# Tuning a nanobody against a Spirosoma validum ester cyclase

The surface covered by this nanobody is a largely hydrophobic patch on an ester cyclase from Spirosoma validum, formed by a helix, a neighboring strand and several loops.

Target sequence: MSLEENKQFMNSFIEEVINKKNLAAADKLVAEDFIEHLPFPGQGPGREGLKFALNSMFIGFPDMNWTVHEQIAEGERVVTRFSWTGTHQGDFMGIPATNKRVDVWGVVIDVVRDNLFSESRIIMDTIGLLQQVGVMA

Starting nanobody: QVQLVESGGGLVQAGGSLRLSCAASGSTSLIFRMGWYRQAPGKERELVAAILIATGTTYYADSVKGRFTISRDNAKNTVYLQMNSLKPEDTAVYYCAAITVERFSEYWGQGTQVTVSS

Predicted complex (target, then binder):
């Protein structure tokens, strides 16, 4: 795929799987042997690990919504600068719902290979997240 | 980098008590949560108790609530698990775990065996 097609592929994953909360769509978009290089606590290997991690986030923040701010593509890689918003309405990492709204920035380096989301290296403002839900000053 | 060292495991009769300790070293100012997991033979690892370092907020699994108490010593970067009224079903390897704030990185101790005889 072209660099622009890789960007649009990752935008489609964000919209269809994350924003629409459609984990089943991951079966067609994510490689079975998917690698998250910076896994969320409790995230297991592969596509099923990614689906589990996303579901855990959706439990904590059922209205989670990602916005793409910019993208850079080179080779098989897409770098996305994003933010996500949500309301803390369920358990998140042992923190009971606080009903606080969060806005969390992040950057992710994704690999698109063989028309599948194959690898990810994700970071986000976890300190800001904890401050906004009120468990950190 | 965070290193965790557990101690206090051993053999105890049903109804007895044990106190586990977990000392953290390294980048301890970044630790947001510490806790204890256990894994019995043939079973999956389960979270037993946890404490948020900044607030002192605690969590307990239903199976241990009222019998186990997690506490912290901020000056020593150490958490404790006081295990009272022990049952044979509490037999497991107990692992200390810590989660740091910057990426929710997770660190584990090597585990300590707790065996409760009937």
């Amino acid at each position: 795929m072209s660099l622009e097609e890789n960007k649009q592929f990752m935008n489609s994953f964000i919209e269809e799987v994350i924003n629409k909360k459609n984990l089943a769509a991951a079966d067609k978009l994510v490689a079975e042997d998917f690698i998250e290089h910076l896994p969320f606590p409790g995230q297991g290997p592969g596509r099923e690990g990614l689906k589990f991690a996303l579901n855990s986030m959706f439990i904590g923040f059922p209205d989670m919504n990602w916005t793409v701010h910019e993208q850079i593509a080179e080779g098989e890689r897409v770098v996305t600068r994003f933010s996500w918003t949500g309301t803390h309405q369920g358990d998140f990492m042992g923190i009971p719902a606080t009903n606080k709204r969060v806005d969390v920035w992040g950057v992710v380096i994704d690999v698109v290979r063989d028309n599948l989301f194959s690898e990810s290296r994700i970071i986000m403002d976890t300190i800001g997240l904890l401050q906004q839900v009120g468990v950190m000053a | 980098q965070v290193q965790l060292v557990e101690s206090g495991g051993g053999l105890v009769q049903a109804g007895g008590s044990l106190r586990l300790s977990c000392a953290a070293s390294g980048s301890t100012s970044l630790i947001f949560r510490m806790g204890w997991y256990r894994q019995a033979p043939g079973k999956e690892r389960e979270l037993v108790a946890a404490i948020l370092i900044a607030t002192g907020t605690t969590y307990y699994a239903d199976s241990v609530k009222g019998r186990f108490t997690i506490s912290r010593d901020n000056a020593k970067n150490t958490v404790y698990l006081q295990m009272n009224s022990l049952k044979p079903e509490d037999t497991a390897v107990y692992y200390c775990a810590a989660i740091t704030v910057e990426r929710f990185s997770e660190y584990w101790g090597q585990g300590t065996q707790v065996t409760v005889s009937s």

Residues are numbered sequentially along each chain, not by an antibody scheme. The target's helix presented T126, I127, L129 and L130, its strand I123, and its loops L38, P41, F92, M93, I95, V135 and M136.

All structures and binding outcomes here were computed, and none was measured. Each round mutated the best design so far, called the reference, and was compared with it.

## Round 1: F32->E

F32->E, in CDR1, was predicted to be severely damaging. The phenylalanine had rested against target M93 and L130, and with glutamate the model could not place the nanobody reliably. A charged carboxylate is probably a poor partner for these greasy side chains. The starting design remained the reference.

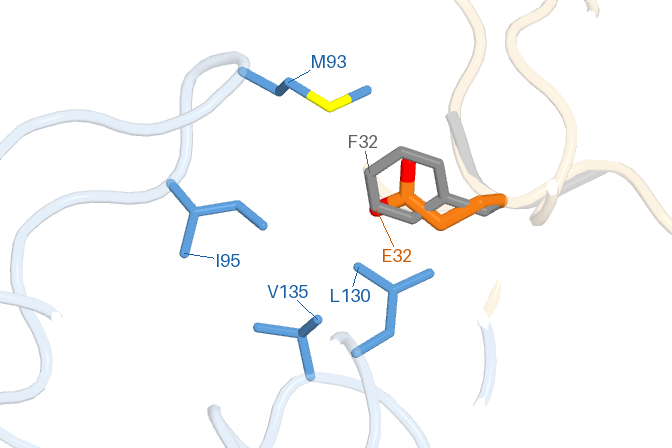
F32->E laid onto the earlier pose, with the old side chain gray, the new one orange, and target M93, I95, L130 and V135 blue. These views use one predicted model apiece and draw its polar contacts as dashes; the discussion ignores those that don't recur across predictions.

## Round 2: E102->D/R103->F

The CDR3 pair E102->D/R103->F was predicted to improve binding and became the reference. E102 had made a backbone hydrogen bond to target T126, whereas D102 only grazed T126 and I127. R103 had lain against target L38 and I123; F103 met I123 and M124 and now supplied a backbone bond to T126. An aromatic ring may suit this nonpolar strand better than a charge, although the mutations were not tested separately.

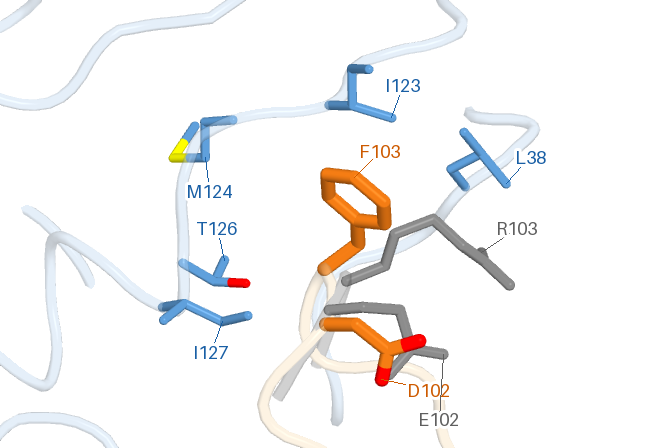
E102->D/R103->F beside target L38, I123, M124, T126 and I127.

## Round 3: E106->R

With E106->R, in CDR3, predicted binding was sharply reduced, and the mutation was dropped. The glutamate had touched target P41, and the arginine variant had no dependable docking arrangement. Contact with an uncharged proline does not explain such a loss, though reversing the charge might have disturbed CDR3 itself.

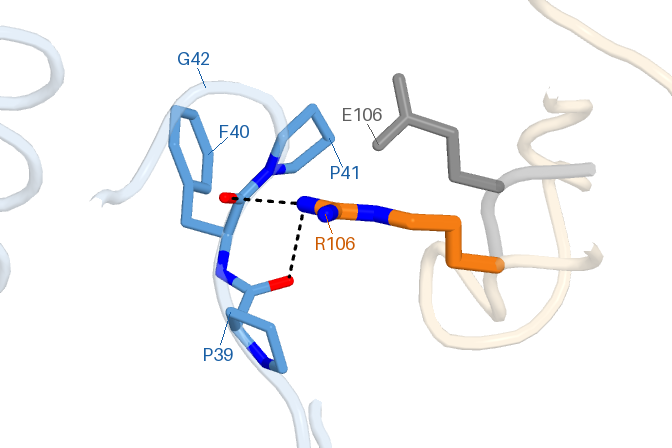
E106->R near target P39, F40, P41 and G42.

## Round 4: F104->V/E106->L

F104->V/E106->L underperformed badly in silico and was discarded. F104 had been nestled among target P41, F92, M93, T126, L129 and L130, with E106 also against P41. The variant could not be positioned with any certainty. Valine is hydrophobic but probably too short to fill the ring's place, though the leucine may share responsibility.

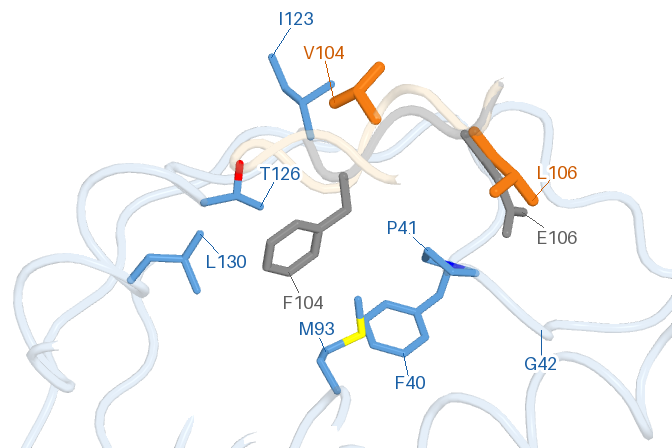
F104->V/E106->L laid onto the earlier pose, with target F40, P41, G42, M93, I123, T126 and L130.

## Round 5: V101->G

V101->G, in CDR3, was predicted to be advantageous and was carried forward. Valine had contacted target I127, L130 and M136 while its backbone bonded to T126. Glycine gave up the side-chain contacts, kept that bond and added a backbone-to-backbone hydrogen bond with target I127. Elsewhere, the nanobody's T57 reached target P96.

Removing a side chain apparently let the loop settle closer to the helix. A hydrophobic contact can be worth surrendering when it keeps two backbones from pairing.

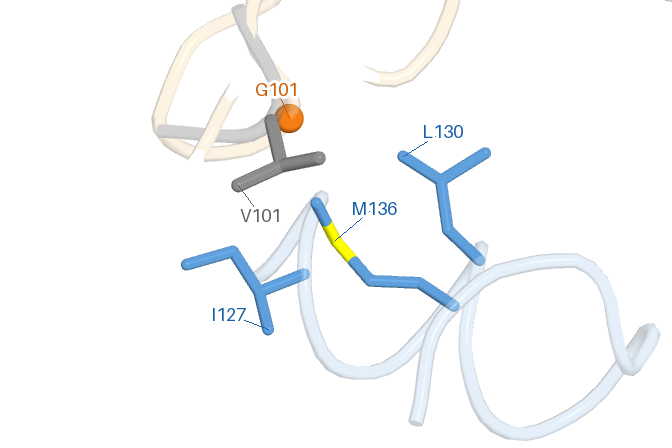
V101->G facing target I127, L130 and M136.

## Round 6: M34->V/A54->L/T55->I

The M34->V/A54->L/T55->I variant was more likely to bind, by the model, and took over as the reference. In CDR2, A54 and T55 had only skimmed target V135. L54 extended across V135, M136 and A137, and I55 leaned on V135. Position 34, in CDR1, had no lasting target contact either way, and the nanobody's E106 lost touch with target P41. Better coverage of the target's nonpolar tail is a plausible reason, but no one mutation can be credited.

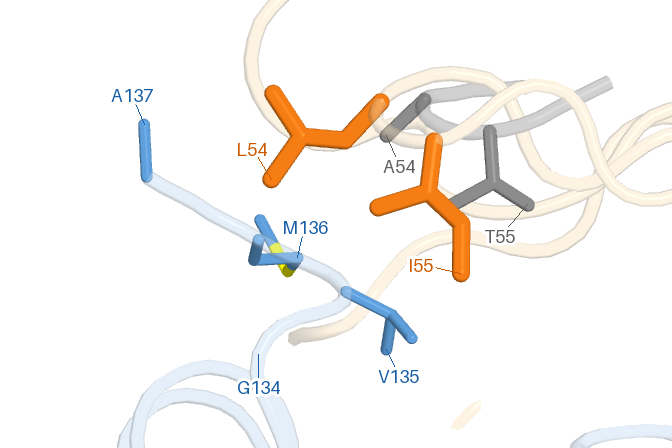
A54->L/T55->I alongside target G134, V135, M136 and A137.

## Round 7: F32->S/R33->M/G101->F

F32->S/R33->M/G101->F was predicted to impair binding greatly, so the reference stood. F32 had by now been touching target M93, I95, L130 and M136, R33 had hydrogen-bonded to the backbone of target M93, and G101 had been bonded to the helix. No trustworthy complex emerged for the variant. Losing the ring, losing the arginine's hydrogen-bond donors or crowding the helix could each have contributed.

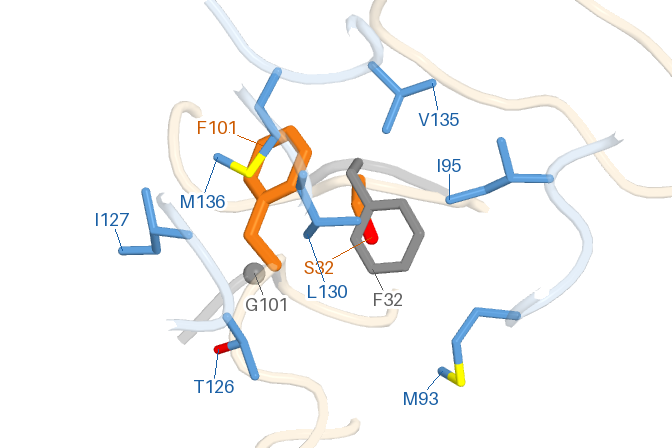
F32->S and G101->F laid onto the earlier pose, with target M93, I95, T126, I127, L130, V135 and M136.

## Round 8: L30->F/F32->W/F104->L

Predicted binding fell steeply with L30->F/F32->W/F104->L, which was set aside. L30, in CDR1, had only brushed target I127 and M136, but F32 and F104 had both made broad contact, sharing target M93 and L130. The model found no convincing placement for the variant. Since all the replacements were hydrophobic, shape seems the likelier problem: tryptophan may be too large, or leucine too small.

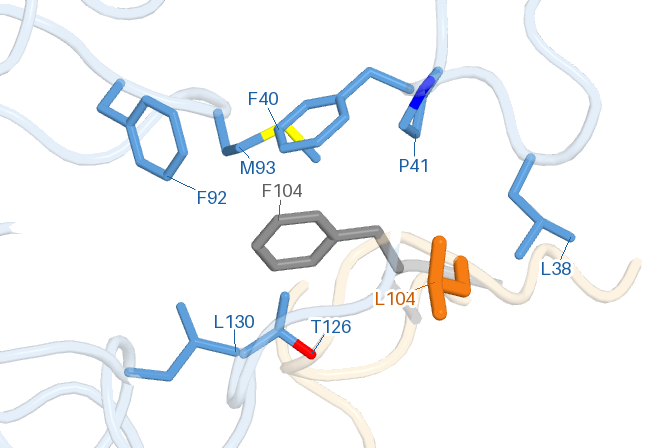
F104->L laid onto the earlier pose, among target L38, F40, P41, F92, M93, T126 and L130.

## Round 9: F103->H/F104->V

F103->H/F104->V left the nanobody far less likely to bind, by the model, and was not kept. F103 had rested on target I123, and F104 had sat between the target's loops and helix. Once again the binding arrangement became uncertain. Valine at 104 was common to this round and round 4, which casts suspicion on it, although the more polar histidine may also suit I123 poorly.

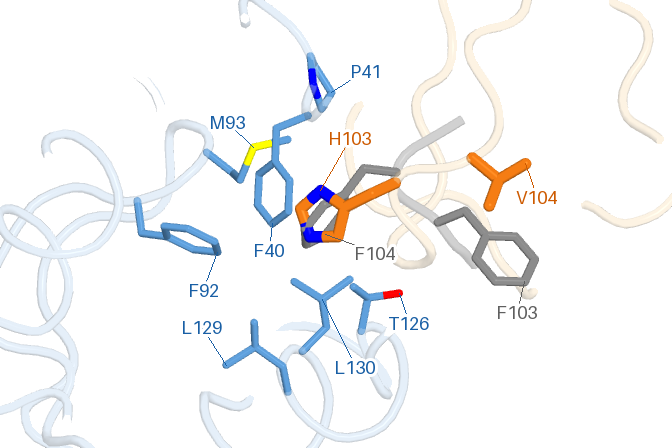
F103->H/F104->V laid onto the earlier pose, with target F40, P41, F92, M93, T126, L129 and L130.

## Round 10: F32->Y/L54->Y/G101->R

F32->Y/L54->Y/G101->R was predicted to be highly damaging and was rejected. F32 and L54 had covered nonpolar target residues, including M136, while G101 had held the helix through its backbone. The variant did not dock reliably. Each replacement added both bulk and polarity, which these close-fitting sites may not accommodate.

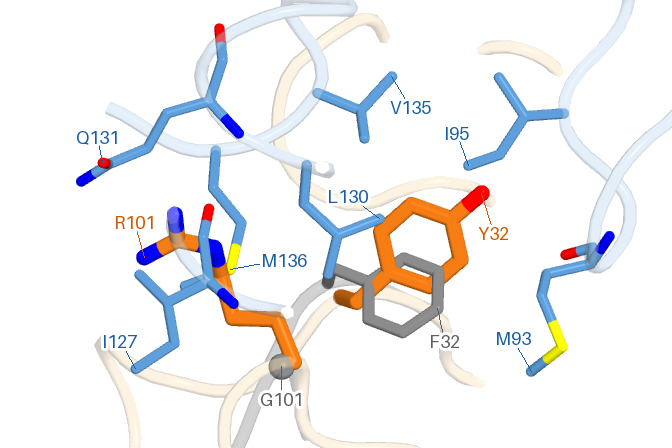
F32->Y and G101->R laid onto the earlier pose, with target M93, I95, I127, L130, Q131, V135 and M136.

## Round 11: L52->F/L54->I/F104->L

L52->F/L54->I/F104->L underperformed the reference by a wide margin in silico and went no further. In CDR2, F52 added target G94 to the I95 contact that leucine had made. I54, however, kept V135 while losing target M136 and A137. L104 still touched target F40, P41, M93 and T126 but no longer reached F92 or L130. The reduced reach at 54 and 104 plausibly outweighed the gain at 52.

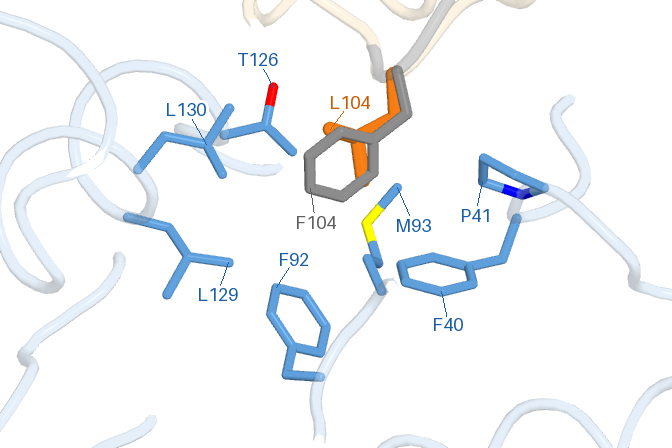
F104->L among target F40, P41, F92, M93, T126, L129 and L130.

## Round 12: G101->S/F103->Y

G101->S/F103->Y was predicted to impair binding heavily, and the reference was retained. S101 preserved the backbone bonds to target T126 and I127 and also touched M136. Y103 kept the contact with target I123 and made a backbone bond to T126. Elsewhere, the nanobody's F32 lost target M136 and D102 lost target I127, while I99 gained target P41 and F104 gained target L129.

These modest shifts do not readily explain so large a drop. The added hydroxyls may be costly to bury.

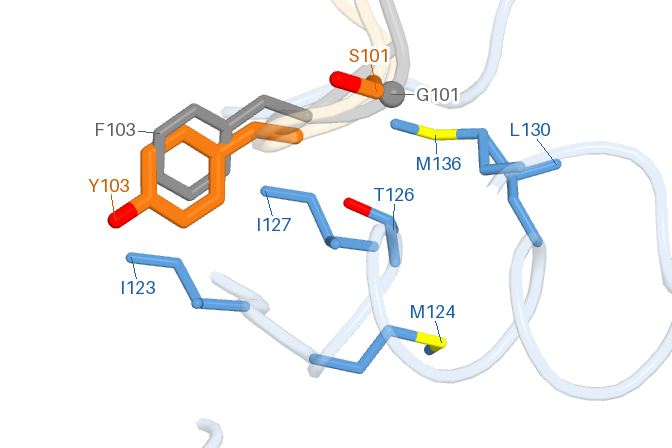
G101->S/F103->Y beside target I123, M124, T126, I127, L130 and M136.

## Round 13: S29->P/L52->N

For S29->P/L52->N, predicted binding was much reduced, and neither mutation was kept. S29, in CDR1, had just grazed target M136, and proline made no stable contact. L52 had pressed against target I95, whereas asparagine merely skimmed M93 and I95. The nanobody's R33 also lost its bond to target M93, and F32 lost target M136.

New CDR3 contacts with target P41, M124 and L129 evidently did not compensate. A polar amide at 52 or a rigid proline at 29 may have loosened the hold on the M93 loop.

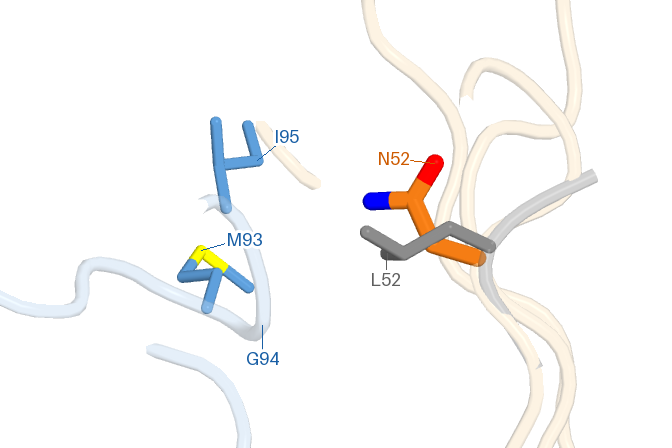
L52->N near target M93, G94 and I95, with the old binder laid onto the new pose.

## Round 14: L54->A/D102->E

L54->A/D102->E, which restored the starting residues at both positions, underperformed in silico and was dropped. Alanine only brushed target V135, where leucine had spanned V135, M136 and A137. Glutamate touched target I127 as aspartate had, and the nanobody's I99 and F104 picked up target P41 and L129, respectively. The contacts point to the shortened side chain at 54 as the likelier cause.

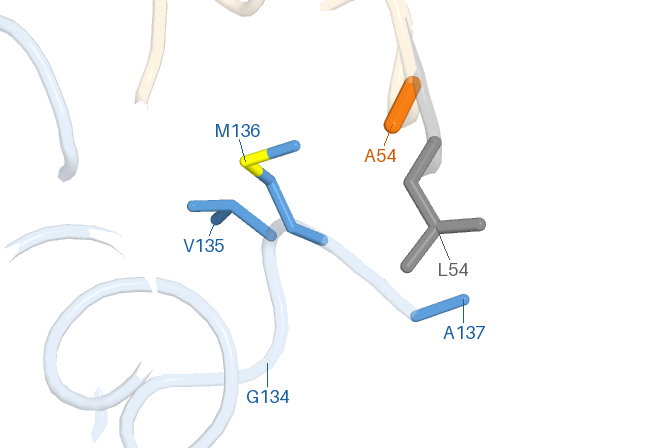
L54->A beside target G134, V135, M136 and A137.

## Round 15: L54->V/D102->N

The L54->V/D102->N variant was less likely to bind, by the model, and the reference stayed. Valine held target V135 but fell short of M136 and A137. Asparagine maintained the contact with target I127, and the nanobody's I99 gained target P41. Like isoleucine in round 11, valine branches close to the backbone and seemed to lack leucine's reach, although the lost charge at 102 may also have mattered.

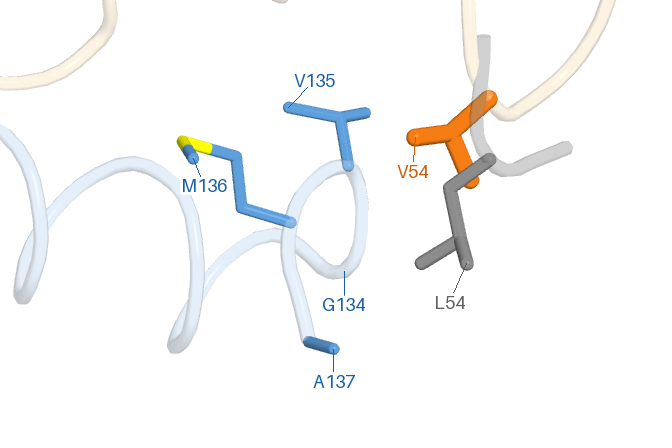
L54->V next to target G134, V135, M136 and A137.

## Round 16: L54->S/G101->R

L54->S/G101->R was predicted to be very damaging and was not adopted. Leucine had covered the target's tail and glycine had bonded to target T126 and I127, but the variant yielded no credible complex. Serine offers little nonpolar surface, and arginine probably crowds the helix, as it may have in round 10.

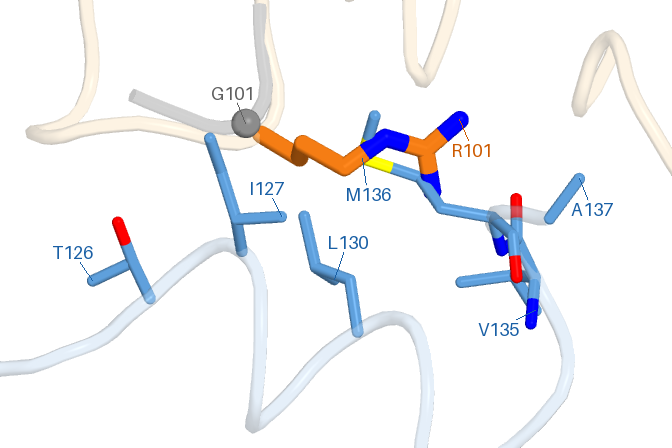
G101->R laid onto the earlier pose, with target T126, I127, L130, V135, M136 and A137.

## Round 17: T58->P/S105->R

T58->P/S105->R outperformed the reference in silico and replaced it. Neither position 58 in CDR2 nor position 105 in CDR3 made persistent contact with the target, before or after. The contacts therefore do not explain the gain. An indirect effect on loop shape, such as stiffening by proline, is possible.

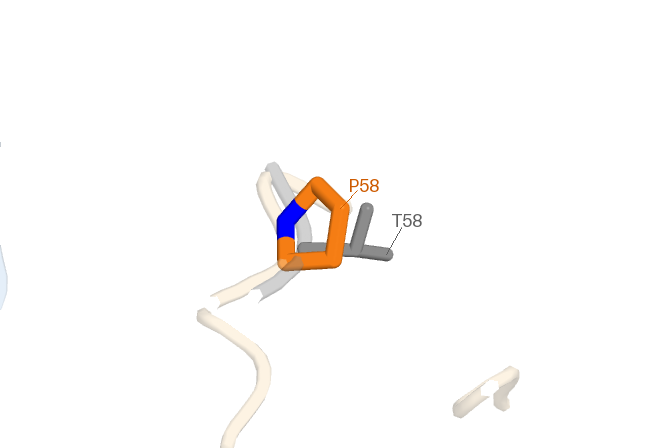
T58->P, with no target residue close enough to be drawn.

## The final design

The round 17 design was the best overall, with a confidently modelled interface and much better predicted binding than the start. It carried M34->V/A54->L/T55->I/T58->P/V101->G/E102->D/R103->F/S105->R.

Final nanobody: QVQLVESGGGLVQAGGSLRLSCAASGSTSLIFRVGWYRQAPGKERELVAAILILIGTPYYADSVKGRFTISRDNAKNTVYLQMNSLKPEDTAVYYCAAITGDFFREYWGQGTQVTVSS

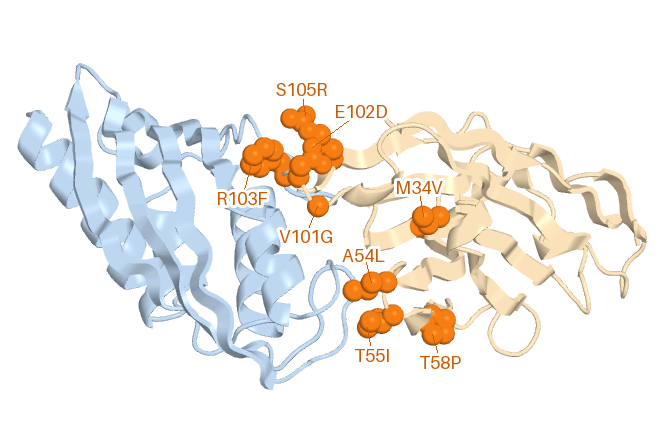
The final complex, with the target pale blue, the nanobody pale orange and the side chains that differ from the start as orange spheres.

## What this target wants from a binder

The predictions favor well-fitted hydrophobic side chains around a close backbone contact with the target's helix. In the nanobody, F32 covered target M93, I95, L130 and M136, while F104 lay among target P41, F92, M93, T126 and L130. Phenylalanine was favored at both positions, though only F32 was mutated alone.

At nanobody position 101, the model preferred glycine, whose backbone bonded to target T126 and I127. Beside it, D102 touched target I127, and F103 joined a nonpolar contact on target I123 with a backbone bond to T126. The predictions also favor leucine at 52 for target I95, leucine at 54 for target V135 and M136, and keeping R33 to bond with the backbone of target M93.

They argue against a charge at 32 and arginine at 106. With less certainty, because the mutations came in combination, they also disfavor smaller residues at 104, new side chains at 101, polar groups at 52 or 103, and residues at 54 that cannot reach along the target's tail.